An antibody Fv against a Paracoccus Hpt domain

A glycine sits in the short loop at this site, between two helices that carry acidic side chains beside a hydrophobic patch. The target is an Hpt domain-containing protein from an unclassified Paracoccus. All structures here are predicted, and the binding outcomes are computed from their interfaces, not measured.

Target sequence: MLDWGRIHELREEVGEDEFSLILDLFLDEVEGVVMRLAGREPARLASDLHFLVGCARNLGFRSFDRICVRSERLACNDRADEIRLDELIACYASSKRALFQGLQADQLGEGRWRA

Starting Fv: VH: DVQLQESGPSLVKPSQTLSLTCSVTGDSVSKRLWSWIRKFPGNRLEYMGFVYKDVLTYYNPSLKSRISITRDTSKNQYYLDLNSVTTEDTATYYCANDNPEYWGQGTLVTVSA VL: DIVLTQSPATLSVTPGNSVSLSCRASQSIGKKLHWYQQKSHESPRLLIKYASTLLSGIPSRFSGSGSGTDFTLSINSVETEDFGMYFCQQSNQLPLTFGGGTKLEIK

Structure prediction before any mutation:
Amino acid sequence: MLDWGRIHELREEVGEDEFSLILDLFLDEVEGVVMRLAGREPARLASDLHFLVGCARNLGFRSFDRICVRSERLACNDRADEIRLDELIACYASSKRALFQGLQADQLGEGRWRA
Amino acid sequence: DVQLQESGPSLVKPSQTLSLTCSVTGDSVSKRLWSWIRKFPGNRLEYMGFVYKDVLTYYNPSLKSRISITRDTSKNQYYLDLNSVTTEDTATYYCANDNPEYWGQGTLVTVSA
Amino acid sequence: DIVLTQSPATLSVTPGNSVSLSCRASQSIGKKLHWYQQKSHESPRLLIKYASTLLSGIPSRFSGSGSGTDFTLSINSVETEDFGMYFCQQSNQLPLTFGGGTKLEIK
């Protein structure tokens, strides 16, 4: 579900001191785009899914990456009706939960952010 | 090891776009979070925003839609564009690594008719 | 935005004496408060992160304390190279914000 090697790399790249702040911003942006997908606007659908693929890879959300790649392919091939938005949202929610559970186990006594 | 250096004009006319370049050595623009910060006359510091790869940007709401921060990985540079400047934009501009341990030397930009 | 209020605005001190600089946040920021020094014609230099963690290479006469809304930078036995501006900065939320600064000057 998660790539913890990538998650630690992200922490190093954005800076240890800024990680929690940047992570919260990153997840807020992703969630905004995920909610916009429910509107199924043709002009934005493929570009929004492309954005989510990039985000999933940078966040280390391996399972979410796969669903976003599949959904982008469907959107680009005029098969948008086959996109399983409920599965995409559930995968994101599970990935987010697993991320914060793992960050707490990794001794981040200050990891509780309010999104 | 990381060095940042600002370059660009020292004088800009009102209503024009202020464009600055940050040249980075000792680290890759493609991987880190890169910021702009300015210091006004009277010692007030303002965090302007950052860019991280091609997936995340942040702009201070005080700058509204006037600001753009971009990067060029082939030159290992990142840029500030600030549109529609006024004399209130006169400041020393710093490029920086976010929460910044590493700052450029700063460049004074004066906005004057 | 989180407002950081530094006091006093100016602090005159004889070298060898100790001083404390105050920074107050408009809301709780936990320990996400950082201290910078800026001397004339230089870039800001990070001294302390997370209220109390001294950066490598910073003299041990510098220390920080506080949590929540009230923070203090202390300089034990001020030396002549310590004169200049001191800024606090918060990283609890975006935008990052800075205090107005305290000028430390020779008496």

Heavy and light chain residues take the prefixes H: and L:, and target residues take none. Numbering runs sequentially along each chain. Each round makes one swap in the reference, the best design so far.

At the start, CDR-H2 covers the hydrophobic patch around L10, I22, L25 and F26, and CDR-H1 lies against E12 to V14. CDR-H3 and the light chain face D17 and E18.

1. With H:P100R in CDR-H3, predicted binding is greatly improved. The proline only grazes E18, whereas arginine forms a salt bridge with it, plausibly supplying a countercharge this acidic stretch lacks. Nearby, H:D98 gains contact with V14 and a hydrogen bond to the G15 backbone, although H:K31 and H:R32 stop packing on E13. This design becomes the reference.

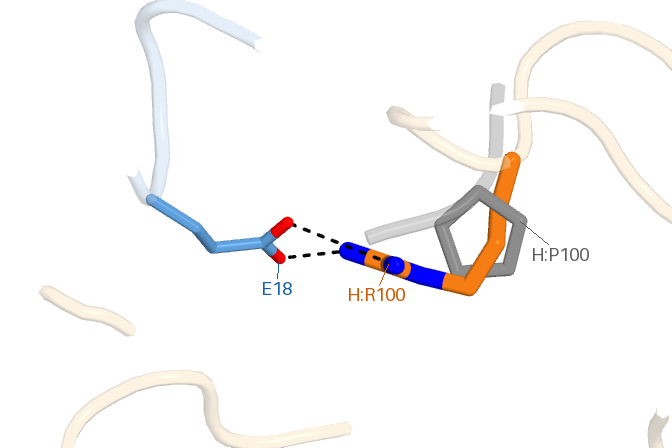
H:P100R beside E18, with the old side chain in gray, the new one in orange and target residues in blue, as in all the close-ups. Each close-up shows one of several predicted models, with close polar atoms joined by dashes; the text goes by what most predictions agree on, which may be fewer bonds.

2. L:L94A, in CDR-L3, is expected to be a weaker binder. Leucine rests on L21, while alanine touches L25 instead, and H:L56 loses its packing against L25 and E29. A methyl group probably covers too little of this hydrophobic surface, and the leucine stays.

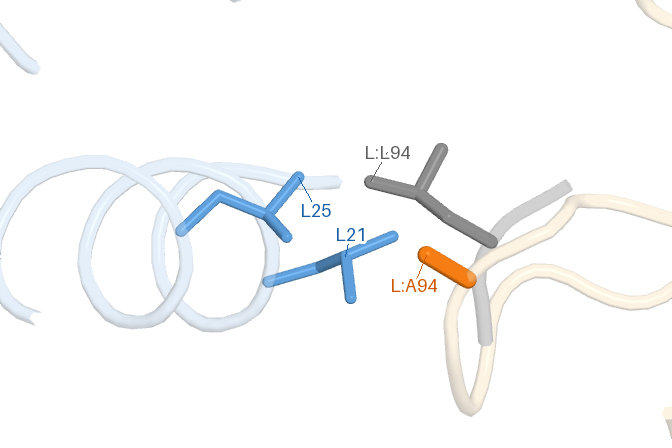
L:L94A with L21 and L25.

3. H:R100K leaves predicted binding essentially unchanged. Lysine keeps the salt bridge to E18, though the hydrogen bond from H:D98 to G15 goes. A positive charge on a long side chain seems to be what counts here. The reference keeps its arginine.

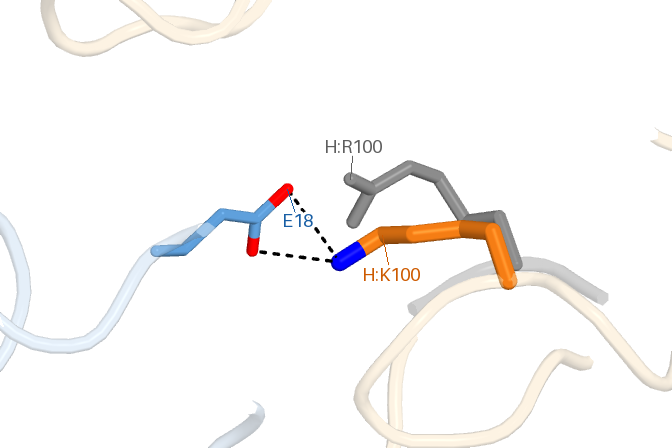
H:R100K next to E18.

4. Predicted binding is also about the same after H:D54E in CDR-H2. Aspartate brushes F51, and the longer glutamate brushes F51 and N58. Neither makes a substantial contact, so the swap has little to alter, and it is not kept.

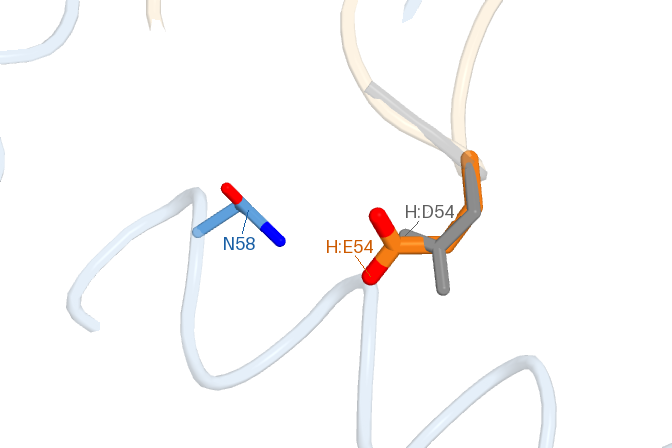
H:D54E near N58.

5. L:S91N, in CDR-L3, is expected to be a stronger binder. Serine simply lies against E18. Asparagine keeps that contact and adds hydrogen bonds to E18 and the D17 backbone, while L:Y50 gains one to the D17 side chain. The amide appears to offer the reach and the donors that this acidic pair can use. The swap joins H:P100R in the reference.

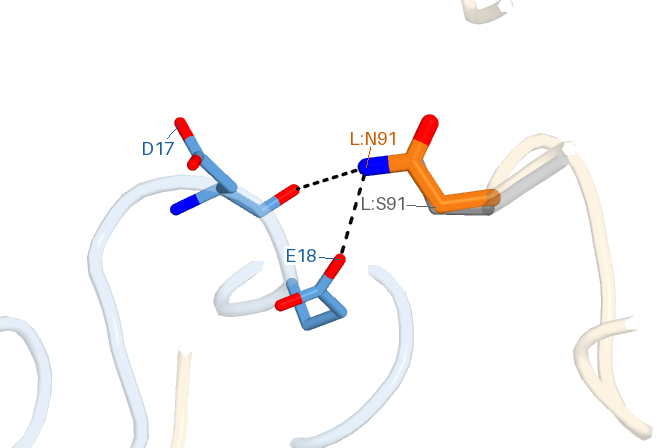
L:S91N with D17 and E18.

6. At the same position, L:N91K sharply reduces predicted binding. Lysine replaces the amide's hydrogen bonds with salt bridges to D17 and E18, but H:R100 loses its own bridge to E18, and H:D98 ends up close to that like charge. The lysine may be competing for an acid that already has a partner. Asparagine is retained.

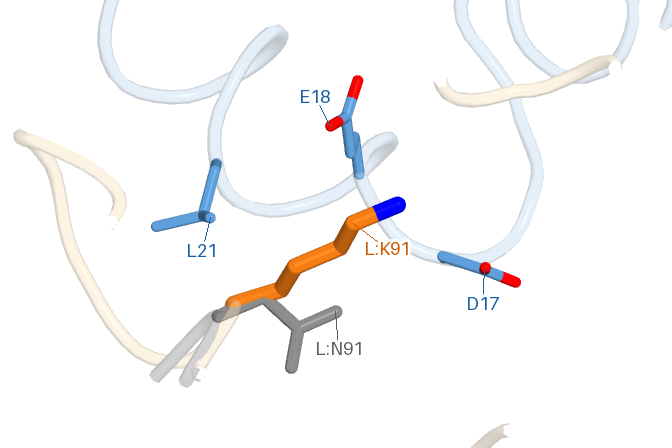
L:N91K among D17, E18 and L21.

7. H:L33Y, in CDR-H1, is expected to be a much weaker binder. Leucine packs on V14 and I22 and makes a main-chain hydrogen bond with E13. Tyrosine keeps the packing and even hydrogen bonds to E18, but the main-chain bond is lost, as is the one from H:R32 to the E12 backbone. The ring probably pushes the loop out of register, so leucine remains.

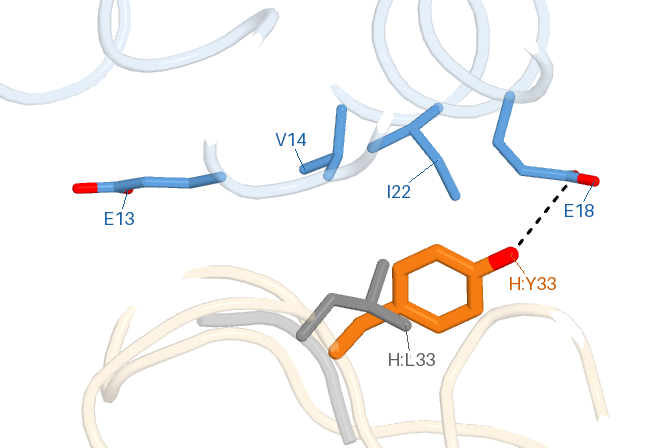
H:L33Y with E13, V14, E18 and I22.

8. Predicted binding falls steeply with H:K53Y in CDR-H2. Despite lying near the positive R6, the lysine forms a salt bridge with E13 and a hydrogen bond with N58. The tyrosine variant cannot be placed reliably on the target, so its contacts are unknown. Losing the charge is a plausible cause, and the swap is dropped.

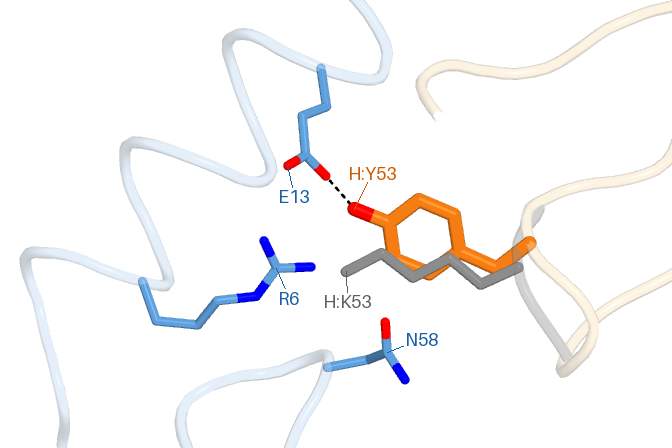
H:K53Y with R6, E13 and N58.

9. H:L33F greatly reduces predicted binding and is set aside. The model gives no trustworthy arrangement to compare with leucine's hold on E13, V14 and I22. Taken with round 7, the result suggests that the trouble is aromatic bulk, with or without a hydroxyl.

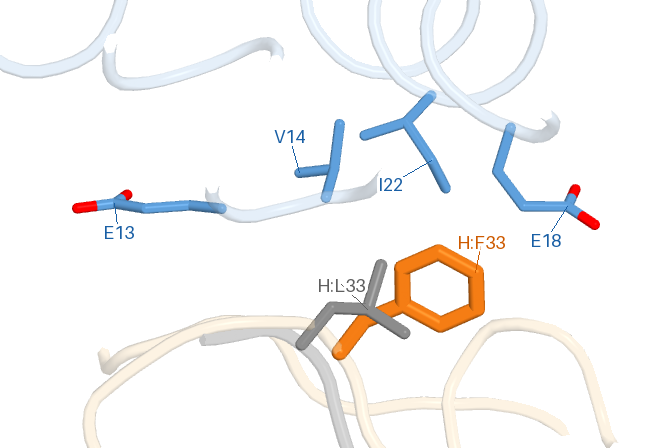
H:L33F with E13, V14, E18 and I22.

10. With H:N99P in CDR-H3, the Fv is expected to be a far weaker binder. In the reference this asparagine only skims D17, and proline only skims E18. The larger changes lie elsewhere: H:L33 loses its main-chain bond to E13, and H:D98 slips off G15 and sits near E18. Proline's constrained backbone may reshape the loop. The reference stands.

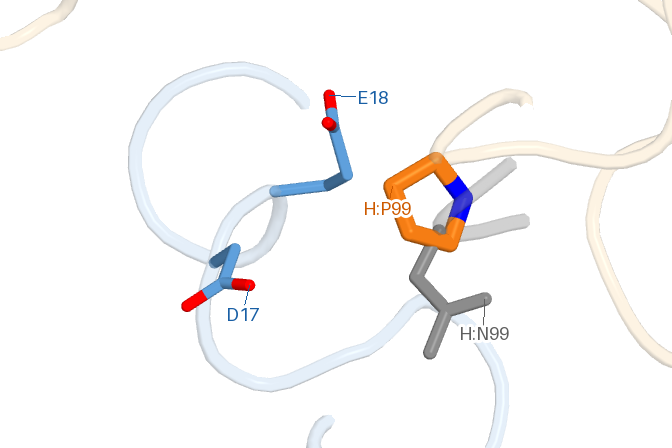
H:N99P near D17 and E18.

11. H:Y52F, in CDR-H2, reduces predicted binding by a wide margin. Phenylalanine still packs on L10, E13 and V14 and adds F26, but it lacks the hydroxyl that hydrogen bonds to R6 and E13. H:L33 also loses its contacts with E13 and V14. The hydroxyl seems to anchor this part of the interface, and tyrosine is kept.

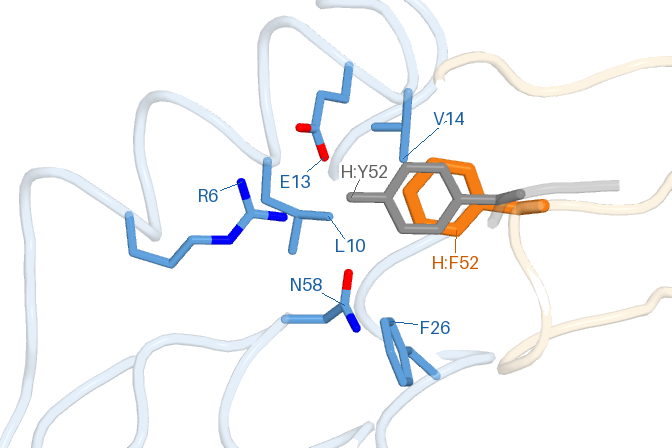
H:Y52F surrounded by R6, L10, E13, V14, F26 and N58.

12. After H:K31S in CDR-H1, predicted binding is strongly reduced. Lysine has only a glancing contact with E13, and serine has no consistent contact, which hardly explains so large an effect. The main-chain bond from H:L33 to E13 goes again, so the lysine may help position the loop or offer longer-range attraction to the acids. It stays.

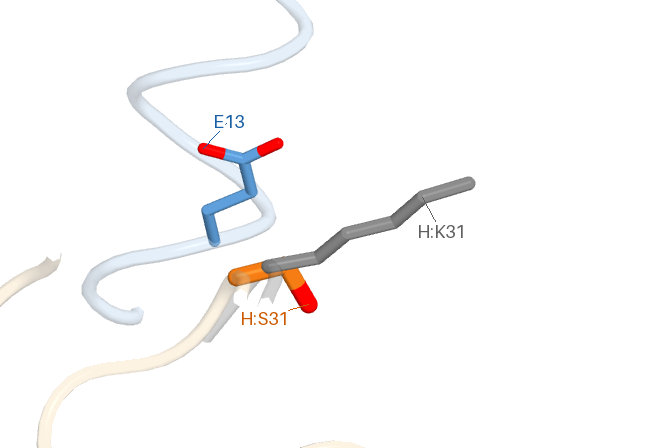
H:K31S near E13.

13. The framework swap L:K49L is expected to give a much weaker binder. Lysine forms a salt bridge with D17, whereas leucine makes no lasting contact with the target, and L:N91 also loses its hydrogen bond to E18. An exposed carboxylate has little use for a hydrocarbon neighbor, which likely explains the loss. The swap is discarded.

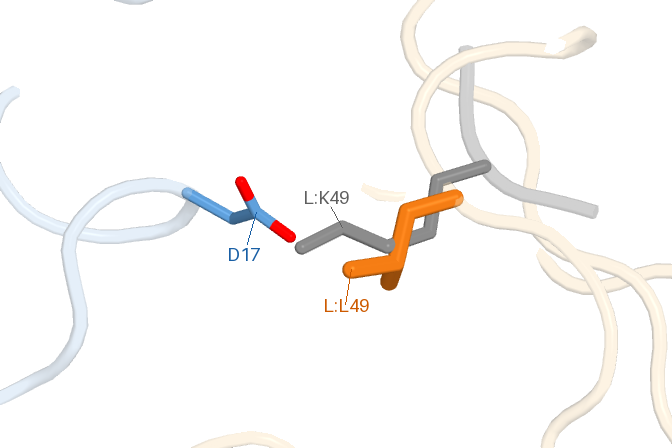
L:K49L opposite D17.

14. Predicted binding is reduced by L:N92S in CDR-L3. Both side chains make only marginal contact with L21. Elsewhere L:K49 gains packing on D17 and H:Y52 loses packing on E13, but these shifts offer no clear explanation. The reference keeps asparagine.

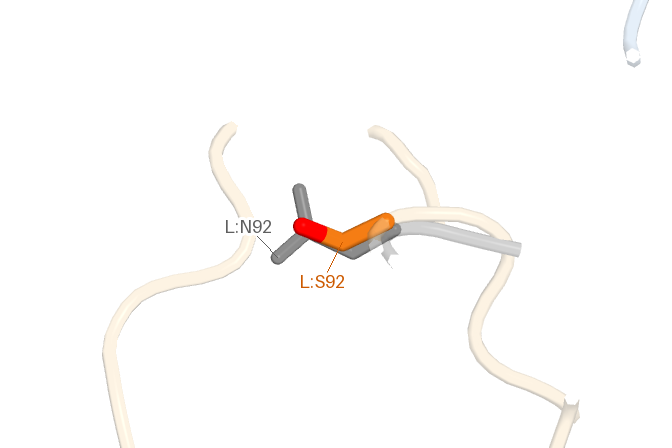
L:N92S, with no target residue close enough to be drawn.

15. With H:D98S in CDR-H3, predicted binding is improved. Aspartate packs on V14 and G15 and hydrogen bonds to the G15 backbone, while serine only brushes E13, V14, G15 and E18. Since direct contact shrinks, the likely benefit is the removal of a negative charge from an acidic neighborhood. This swap is carried into the reference.

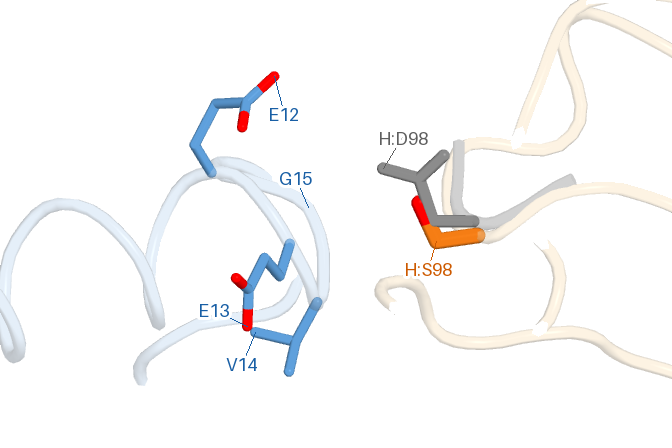
H:D98S beside E12, E13, V14 and G15.

16. L:L96Y, in CDR-L3, is expected to be a weaker binder. Leucine scarcely reaches L21, whereas tyrosine packs on L21 and E18 and hydrogen bonds to E18. Yet L:Y50 loses its hydrogen bond to the D17 side chain, and L:N91 its bond to the D17 backbone. The ring apparently disturbs more than it adds, so it is not adopted.

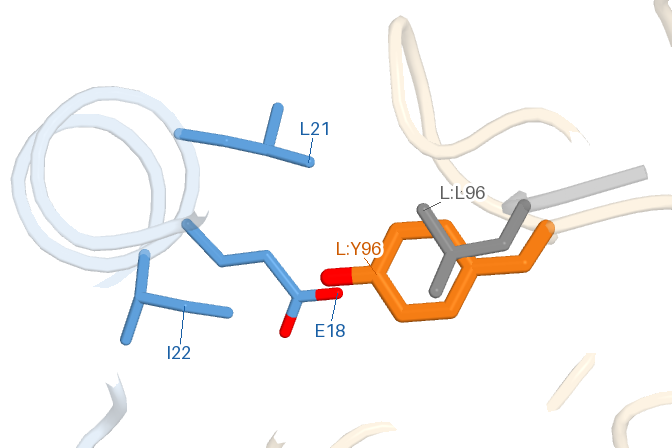
L:L96Y with E18, L21 and I22.

17. H:K53F leaves predicted binding greatly reduced. Phenylalanine packs on N58 but supplies neither lysine's hydrogen bond there nor its salt bridge to E13, and H:V55 loses contact with G54. As with tyrosine in round 8, relief from the nearby R6 charge does not seem to repay the loss. Lysine stays.

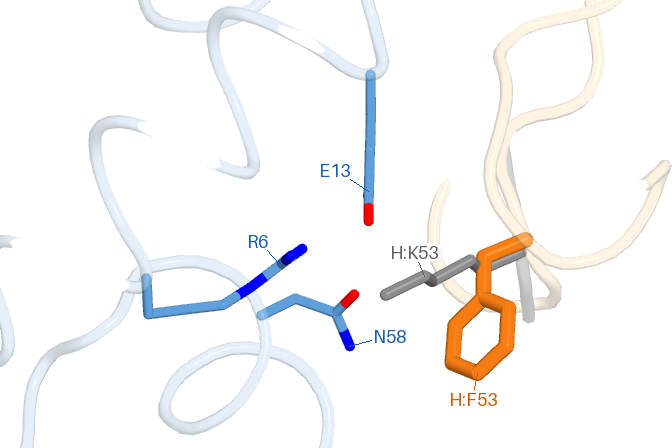
H:K53F with R6, E13 and N58.

The best design overall is the reference from round 15, combining H:P100R, L:S91N and H:D98S. Its interface is confidently modelled, and it is expected to be a far stronger binder than the starting Fv.

Final Fv: VH: DVQLQESGPSLVKPSQTLSLTCSVTGDSVSKRLWSWIRKFPGNRLEYMGFVYKDVLTYYNPSLKSRISITRDTSKNQYYLDLNSVTTEDTATYYCANSNREYWGQGTLVTVSA VL: DIVLTQSPATLSVTPGNSVSLSCRASQSIGKKLHWYQQKSHESPRLLIKYASTLLSGIPSRFSGSGSGTDFTLSINSVETEDFGMYFCQQNNQLPLTFGGGTKLEIK

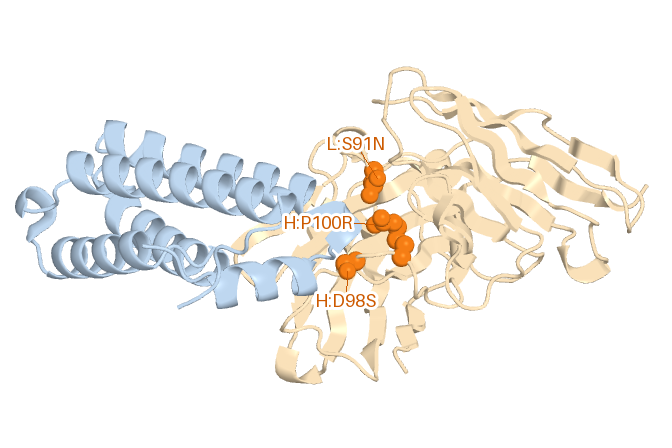
The whole final complex, with the target in pale blue, the binder in pale orange and the side chains that differ from the start as orange spheres.

The predictions favor a binder that gives the target's acids well-placed positive partners: lysine at H:53 for E13, lysine at L:49 for D17, and arginine or lysine at H:100 for E18. Around them they prefer neutral polar groups, namely the tyrosine hydroxyl at H:52 for R6 and E13, asparagine at L:91 for D17 and E18, and serine in place of aspartate at H:98.

The hydrophobic surface is best served, among the residues tried, by leucine at H:33 against V14 and I22 and by leucine at L:94 near L21. H:F50, H:V55, H:L56 and H:Y58 cover the rest of the patch in the model, though none is varied here.

The predictions argue against aromatic rings at H:33, H:53 and L:96, lysine at L:91, proline at H:99, and serine at H:31 or L:92. In these models, a new contact tends not to help when it costs the existing bonds to E13, D17 or E18.